# Tuning a minibinder against a Bacteroidota ATP-binding protein

The starting design is an 80-residue minibinder that lays a strand and a helix against its target, an ATP-binding protein from Bacteroidota. All structures and binding effects here come from computation, not experiment.

Target: MTRYTSHTQSTLMRELQSRLHCVSDAQNNSLGVLVSYAGPLDTASGDSILLLSERAVLHSGSPRKEMKRVCNVVIECIQNVSRHGWIDEKGEILLYLTLEHTPLGFQIQCGNIVDLDMASTLRSKLNEVNGLNHSELRKRYIEMLCRTGVSESGGAGLGLMSMAKRCAGSLEYELTEQDNDLFLFTMTVTVKS

Starting design: MKKKKKNELELDLPFPSENDGDETLQALRLHLTDEDVSILIYVPPRGDKDDSEKTQKYIKDAMKILEKIKEEYEKKRKKK

A model of the two together, with the target as the first chain:
């Protein structure tokens, strides 16, 4: 009865970690991974990941404006996982997050577990966002900010729009089916220098 | 396996191509218990003097943050 719970969580944790840490060889990424986190998400770990990311981007020689753009994406990723992540039997949400310095700028990869309903929701929202060009994204983002402080249609859309607005290209994502109607969700956001 | 189940903060010399002296890349790794929590902070290779001083400060700051994560994680597990 409970044998899945412990083994399944560990297996899913390792799978997320494997997918996000598959920068095992810096030969293809001359700059490489700056920060990598795999573990439970709570206020303390979220704050620490953000602080480490801030320090790492500044250490790489980036100006504060670029650091803030990257950190805004990190914040949105963490908030997305906090709101939509599958809560395991320990009451925890698992987060995988990497920050990588690339020739184009910075790449943030994040991953978490979601259930079937949330997987469907994320696919729909991401496909919608990725269908908008940059001008349409900016226009929609501003409209969402101005319409309310409180949107009845959901805060998750605003976070994805914010990330897409800052992203060079589309928000790349994967949903990989796992046992028990769970999905491994991963998303990659590229922030240009 | 059943031995190395301790929380550890360590400096790894992780990555290949270590043969050309100072081109070796380093990482700070915090490994937390059976949750397989790991944090990797990449330390770029040393360059001129200014980069070395900034790198040392970065390492110090990162280690302080990692120590705090380790302490808070251990407190939570003791409380349950």
């Amino acid at each position: 009865m409970t044998r899945y719970t412990s083994h399944t969580q560990s297996t899913l944790m390792r799978e997320l970690q494997s997918r996000l840490h598959c920068v095992s060889d810096a030969q293809n990424n001359s700059l490489g991974v700056l920060v990598s986190y795999a573990g439970p998400l709570d206020t303390a770990s979220g704050d620490s990941i953000l602080l480490l990311s801030e320090r790492a981007v500044l250490h790489s020689g980036s100006p504060r404006k670029e650091m803030k753009r990257v950190c805004n994406v990190v914040i949105e990723c963490i908030q997305n996982v906090s709101r939509h992540g599958w809560i395991d039997e320990k009451g925890e949400i698992l987060l995988y997050l990497t920050l990588e310095h690339t020739p184009l700028g910075f790449q943030i990869q994040c991953g978490n577990i979601v259930d079937l309903d949330m997987a469907s929701t994320l696919r729909s929202k991401l496909n919608e966002v990725n269908g908008l060009n940059h001008s349409e994204l900016r226009k929609r983002y501003i409209e969402m900010l101005c319409r309310t402080g409180v949107s009845e249609s959901g805060g998750a859309g605003l976070g994805l729009m914010s990330m897409a607005k800052r992203c060079a290209g589309s928000l790349e994502y994967e949903l990989t089916e796992q046992d028990n109607d769970l999905f491994l969700f991963t998303m990659t956001v590229t922030v240009k220098s | 396996m059943k031995k190395k189940k301790k929380n550890e903060l360590e400096l790894d010399l992780p990555f290949p191509s270590e043969n050309d002296g100072d081109e070796t890349l380093q990482a700070l790794r915090l490994h937390l218990t059976d949750e397989d929590v790991s944090i990797l902070i990449y330390v770029p290779p040393r360059g001129d003097k200014d980069d070395s001083e900034k790198t040392q400060k970065y390492i110090k700051d990162a280690m302080k943050i990692l120590e705090k994560i380790k302490e808070e994680y251990e407190k939570k597990r003791k409380k349950k």

The binder's third strand pairs with the target's sheet through backbone hydrogen bonds to L34, S36 and A38. The binder's helix runs along the target's helix from A44 to H59 and forms a salt bridge with target D42. Each mutant is built on the running best and compared with it.

## A62W

What happens when binder helix residue A62, which only grazes target L52, becomes tryptophan? Predicted affinity falls sharply. No reliable bound arrangement emerges, so the cause is uncertain, though the broad double ring may fit poorly between the helices.

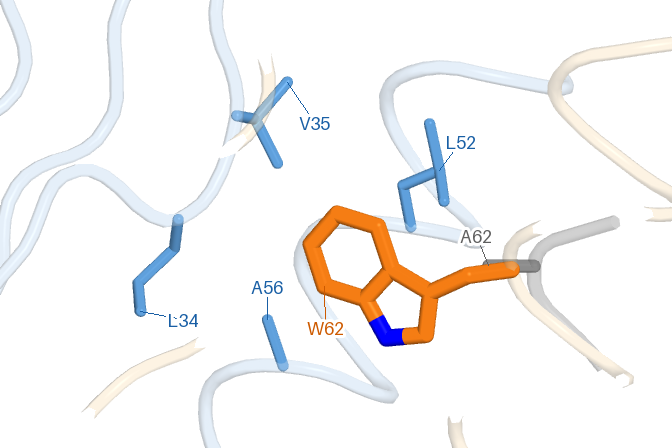
A62W near target L34, V35, L52 and A56, with the old side chain gray, the new one orange and target residues blue. Here and below, any dashes link polar atoms that lie close in one sampled model; a bond that most other predictions lack is treated as absent in the text.

## L40T

Binder L40 sits in the pairing strand, its backbone bonded to target S36. How does threonine do here? Predicted affinity rises, and L40T joins the running best. The backbone bond stays, and binder E35 no longer lies near the like-charged target E92. That relief may help, as may threonine's preference for strands.

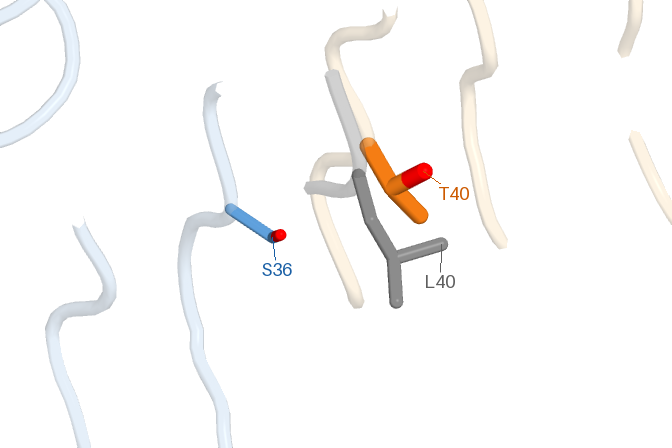
L40T beside target S36.

## E72H

Late in the binder's helix, E72 rests against target A44. What does histidine change? This mutant is expected to be a stronger binder, and the swap is kept. H72 still touches A44, and also packs against and hydrogen-bonds to target D42. Replacing a negative charge near that aspartate with a hydrogen-bond donor probably explains the gain.

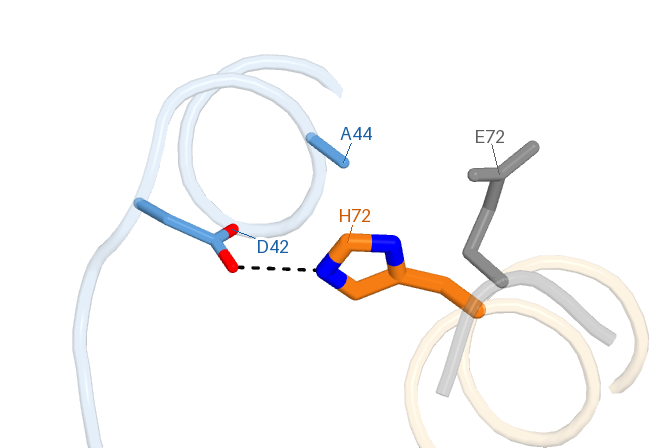
E72H with target D42 and A44.

## D36E

Binder strand residue D36 brushes target S10 and A38 through P40. Does a longer acid matter? Predicted affinity hardly moves, so D36 stays. E36 reaches target Q9 and S10 and bonds to the S10 backbone, but these peripheral contacts seem to add little.

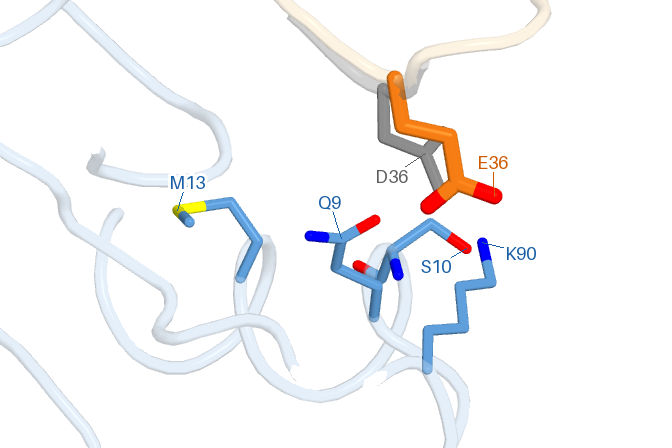
D36E near target Q9, S10 and M13.

## I65Y

Binder I65 nestles against S48, L51 and L52 on the target's helix. How does tyrosine fare there? The result is a large predicted loss. Y65 keeps both leucines but loses S48, suggesting that a long, flat ring fits this patch less well than compact isoleucine.

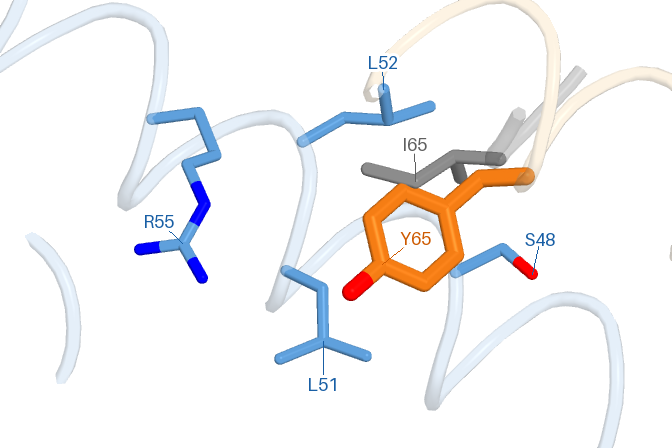
I65Y with target S48, L51, L52 and R55.

## Y73G

Binder helix residue Y73 lies against target P40, hydrogen-bonding to its backbone and to target Y37. What if it becomes glycine? Predicted affinity is much lower. G73 makes no lasting contact, the binder shifts, and its V37 also leaves P40. Losing the ring probably uncovers the proline, and glycine may loosen the helix too.

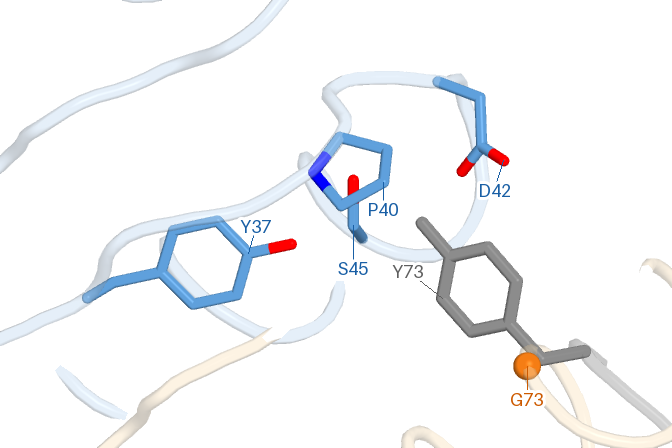
Y73G near target Y37, P40, D42 and S45.

## S38N

In the running best, binder S38 pairs backbone to backbone with target A38. Does asparagine make a difference? Predicted affinity is essentially unchanged, and the swap is dropped. N38 makes the same bond, which needs no particular side chain.

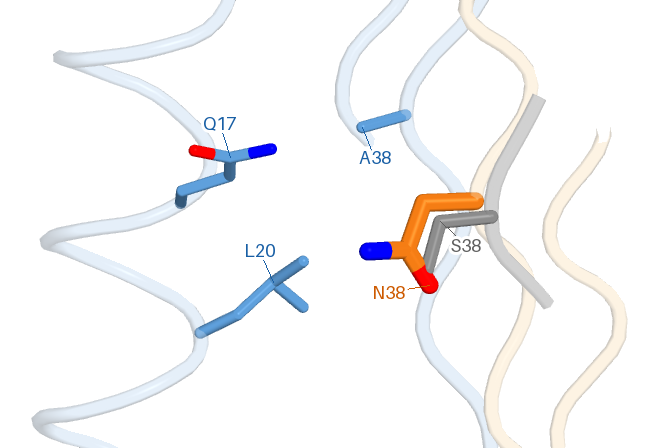
S38N near target Q17, L20 and A38.

## Y58R

Early in the binder's helix, Y58 lies across target R55, A56 and H59. What does arginine do in its place? The mutant is expected to be a far weaker binder. R58 retains only H59. It likely lacks the ring's broad packing surface, and it brings positive charge near target R55.

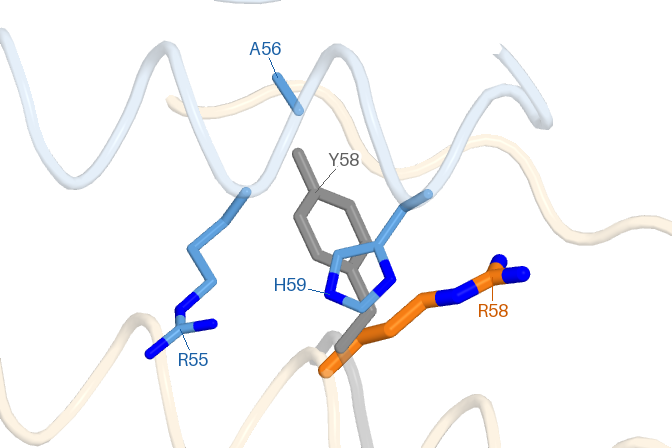
Y58R with target R55, A56 and H59.

## D36M, T40L and Y73F

Binder D36 skims the target, T40 pairs with target S36, and Y73 packs and hydrogen-bonds around target P40. What comes of making them methionine, leucine and phenylalanine? Predicted affinity stays about level, and none is kept. M36 touches target Q9 and M13, L40 preserves the backbone bond, and F73 packs against target P40 and S45. Tyrosine's hydroxyl may be dispensable, although gains and losses could be cancelling.

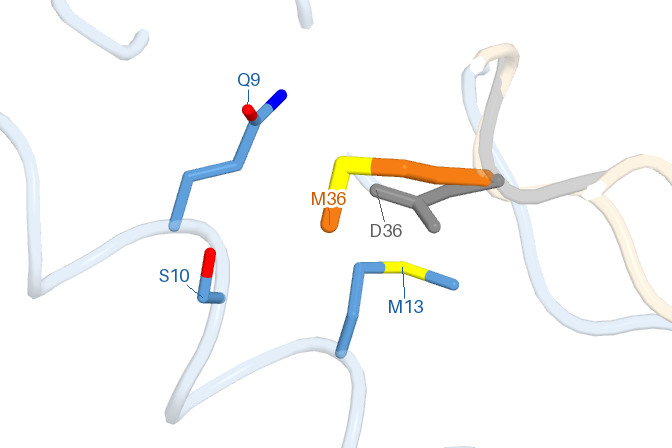
D36M near target Q9, S10 and M13.

## S38I

What about isoleucine at binder S38, whose backbone bonds to target A38? There is no clear predicted change, so serine remains for now. I38 keeps the bond and adds packing against target Q17, apparently to little effect.

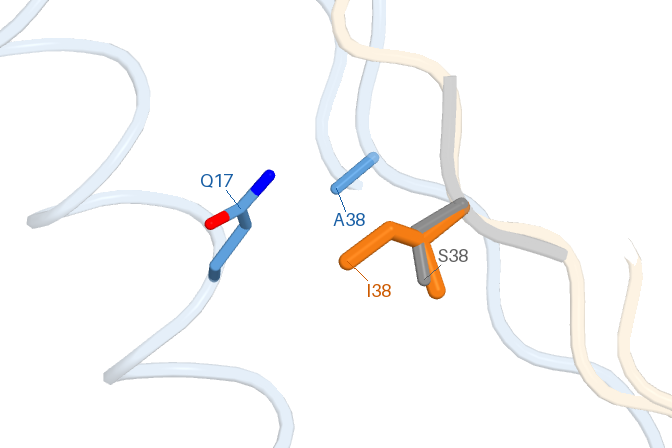
S38I with target Q17 and A38.

## D36N

Binder D36 only lightly touches the target around S10 and P40. Does its charge matter? With neutral asparagine, predicted affinity is much the same, and the running best stands. N36 remains on the fringe, where charge seems unimportant.

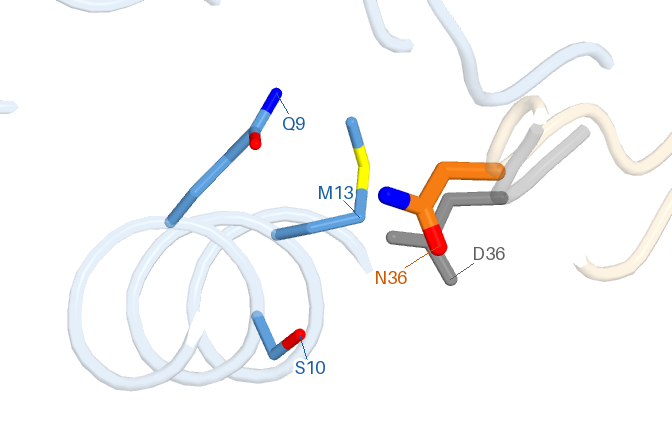
D36N near target Q9, S10 and M13.

## V37G, Y58I and K76Y

Binder V37 touches target P40, Y58 covers target R55, A56 and H59, and K76 forms the salt bridge with target D42. What happens with glycine, isoleucine and tyrosine in their places? Predicted affinity drops steeply, and the complex cannot be modelled with confidence. Lost packing at 37 or 58 is a plausible cause, but no single swap can be blamed.

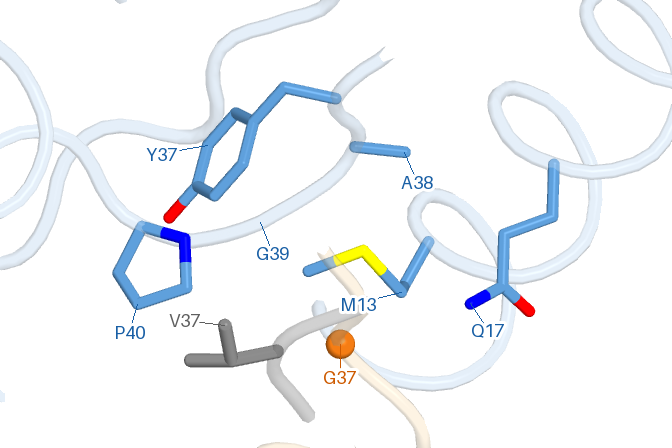
V37G near target Y37, A38, G39 and P40.

## A27V, S38I and P44Y

Binder A27, in the second strand, and P44, in the loop after the third, make no lasting target contact, while S38 pairs with target A38. How do valine at 27, isoleucine at 38 and tyrosine at 44 do together? They bring a predicted gain, and all three enter the running best.

Y44 spreads over target L31, G32, V33 and L34 and hydrogen-bonds to the V33 backbone. V27 stays off the interface, I38 keeps its backbone bond, and binder Y73 now bonds to target D42. Since S38I alone changed little, the new tyrosine is the likeliest contributor, though it is not tested separately.

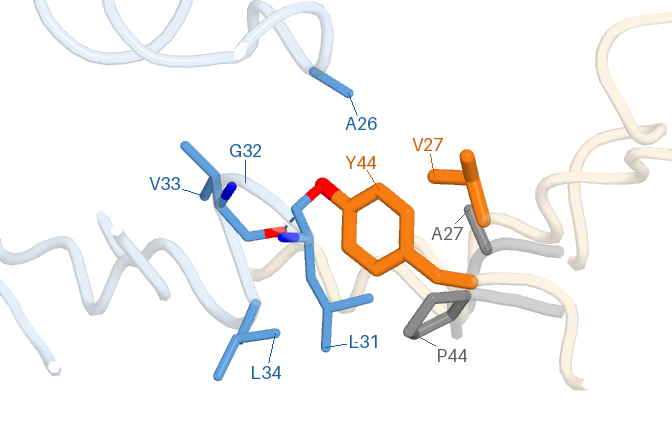
P44Y and A27V near target A26 and L31 through L34.

## I59V

Binder I59 is in the helix but has no regular contact with the target. Does trimming it to valine register? Predicted affinity holds steady, and the swap is set aside. V59 also stays clear of the target, and small contact changes around binder I69 and Y73 appear inconsequential.

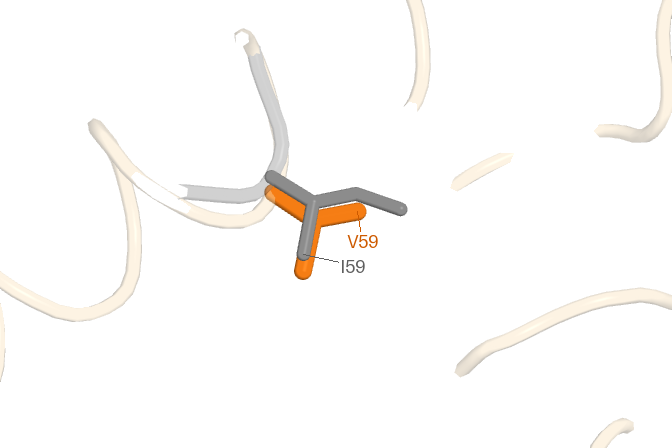
I59V, with no target residue close enough to be drawn.

## I65F

How does phenylalanine compare with binder I65, which sits against target S48, L51 and L52? Predicted affinity is lower. F65 touches the same residues, but other contacts vanish along the helix: binder T55 with target H59, I69 with target S45, and H72's hydrogen bond to target D42. The ring may be nudging the helix out of place.

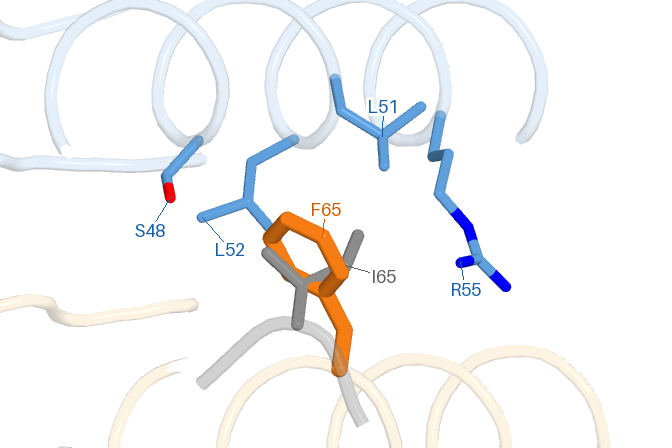
I65F with target S48, L51, L52 and R55.

## K76E

Binder K76 forms a salt bridge with target D42. What does reversing its charge do? Predicted affinity is about the same, and lysine stays. E76 makes no lasting contact, so the bridge seems to be worth little, perhaps because binder H72 and Y73 already engage D42.

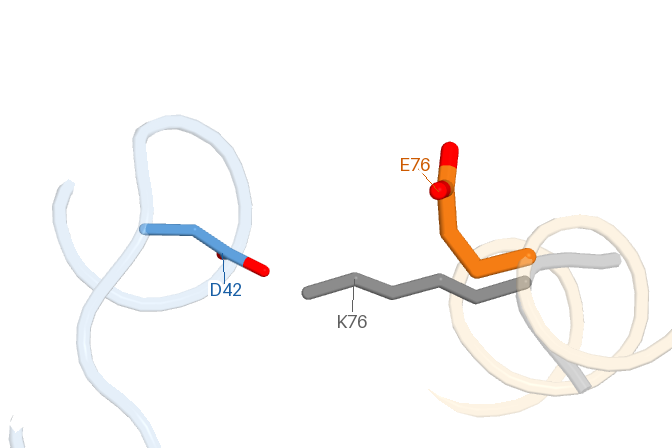
K76E near target D42.

## N19D, A62Y and Y73F

Binder loop residue N19 is off the interface, A62 grazes target L52, and Y73 packs on target P40 while bonding to D42. What do aspartate, tyrosine and phenylalanine do here? Together they leave predicted affinity roughly where it was, and none is carried forward.

D19 makes no lasting contact, Y62 leans on target R55, and F73 again meets target P40 and S45. Elsewhere, binder K80 gains a salt bridge with target E92, while binder Y44 loses target L31 and Y58 trades target A56 for L58. Position 62 can apparently hold a ring in this setting, so bulk alone may not explain the tryptophan result.

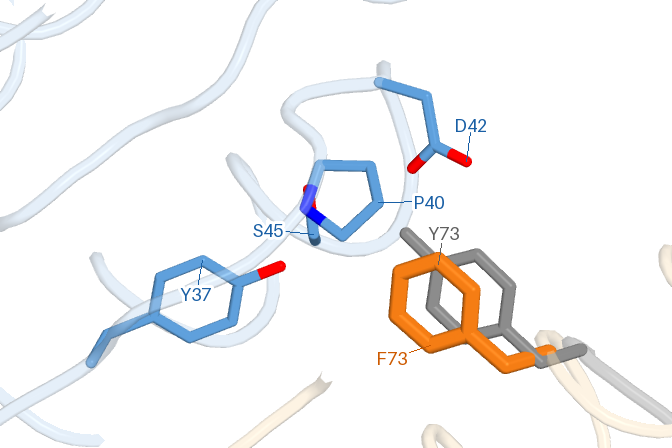
Y73F near target Y37, P40, D42 and S45.

## What this target wants

The best design carries A27V, S38I, L40T, P44Y and E72H. Its predicted affinity is far higher than the starting design's, and its interface is modelled with confidence.

Final design: MKKKKKNELELDLPFPSENDGDETLQVLRLHLTDEDVIITIYVYPRGDKDDSEKTQKYIKDAMKILEKIKEHYEKKRKKK

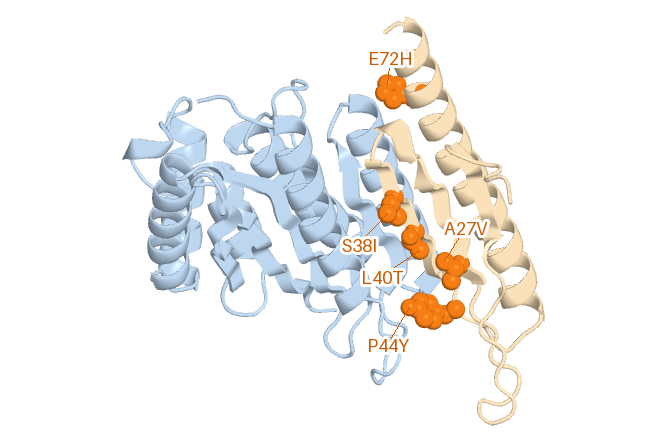
The final complex, with the target pale blue, the binder pale orange and side chains that differ from the start as orange spheres.

The predictions favor a binder strand paired with target L34, S36 and A38 through positions 42, 40 and 38. Threonine is preferred at 40 when changed alone, while 36 and 38 tolerate varied side chains. Binder V37, I39, I41 and Y42 supply hydrophobic packing, and tyrosine at 44 probably extends it over target L31 to L34.

On the binder's helix, they favor tyrosine at 58 against target R55, A56 and H59, and compact isoleucine at 65 against target L51 and L52. They also favor histidine at 72 beside target D42, and an aromatic ring at 73 over target P40. The salt bridge from 76 looks optional.

The swaps to avoid, on these predictions, are arginine at 58, tryptophan at 62, tyrosine or phenylalanine at 65, glycine at 73, and the combination of V37G, Y58I and K76Y.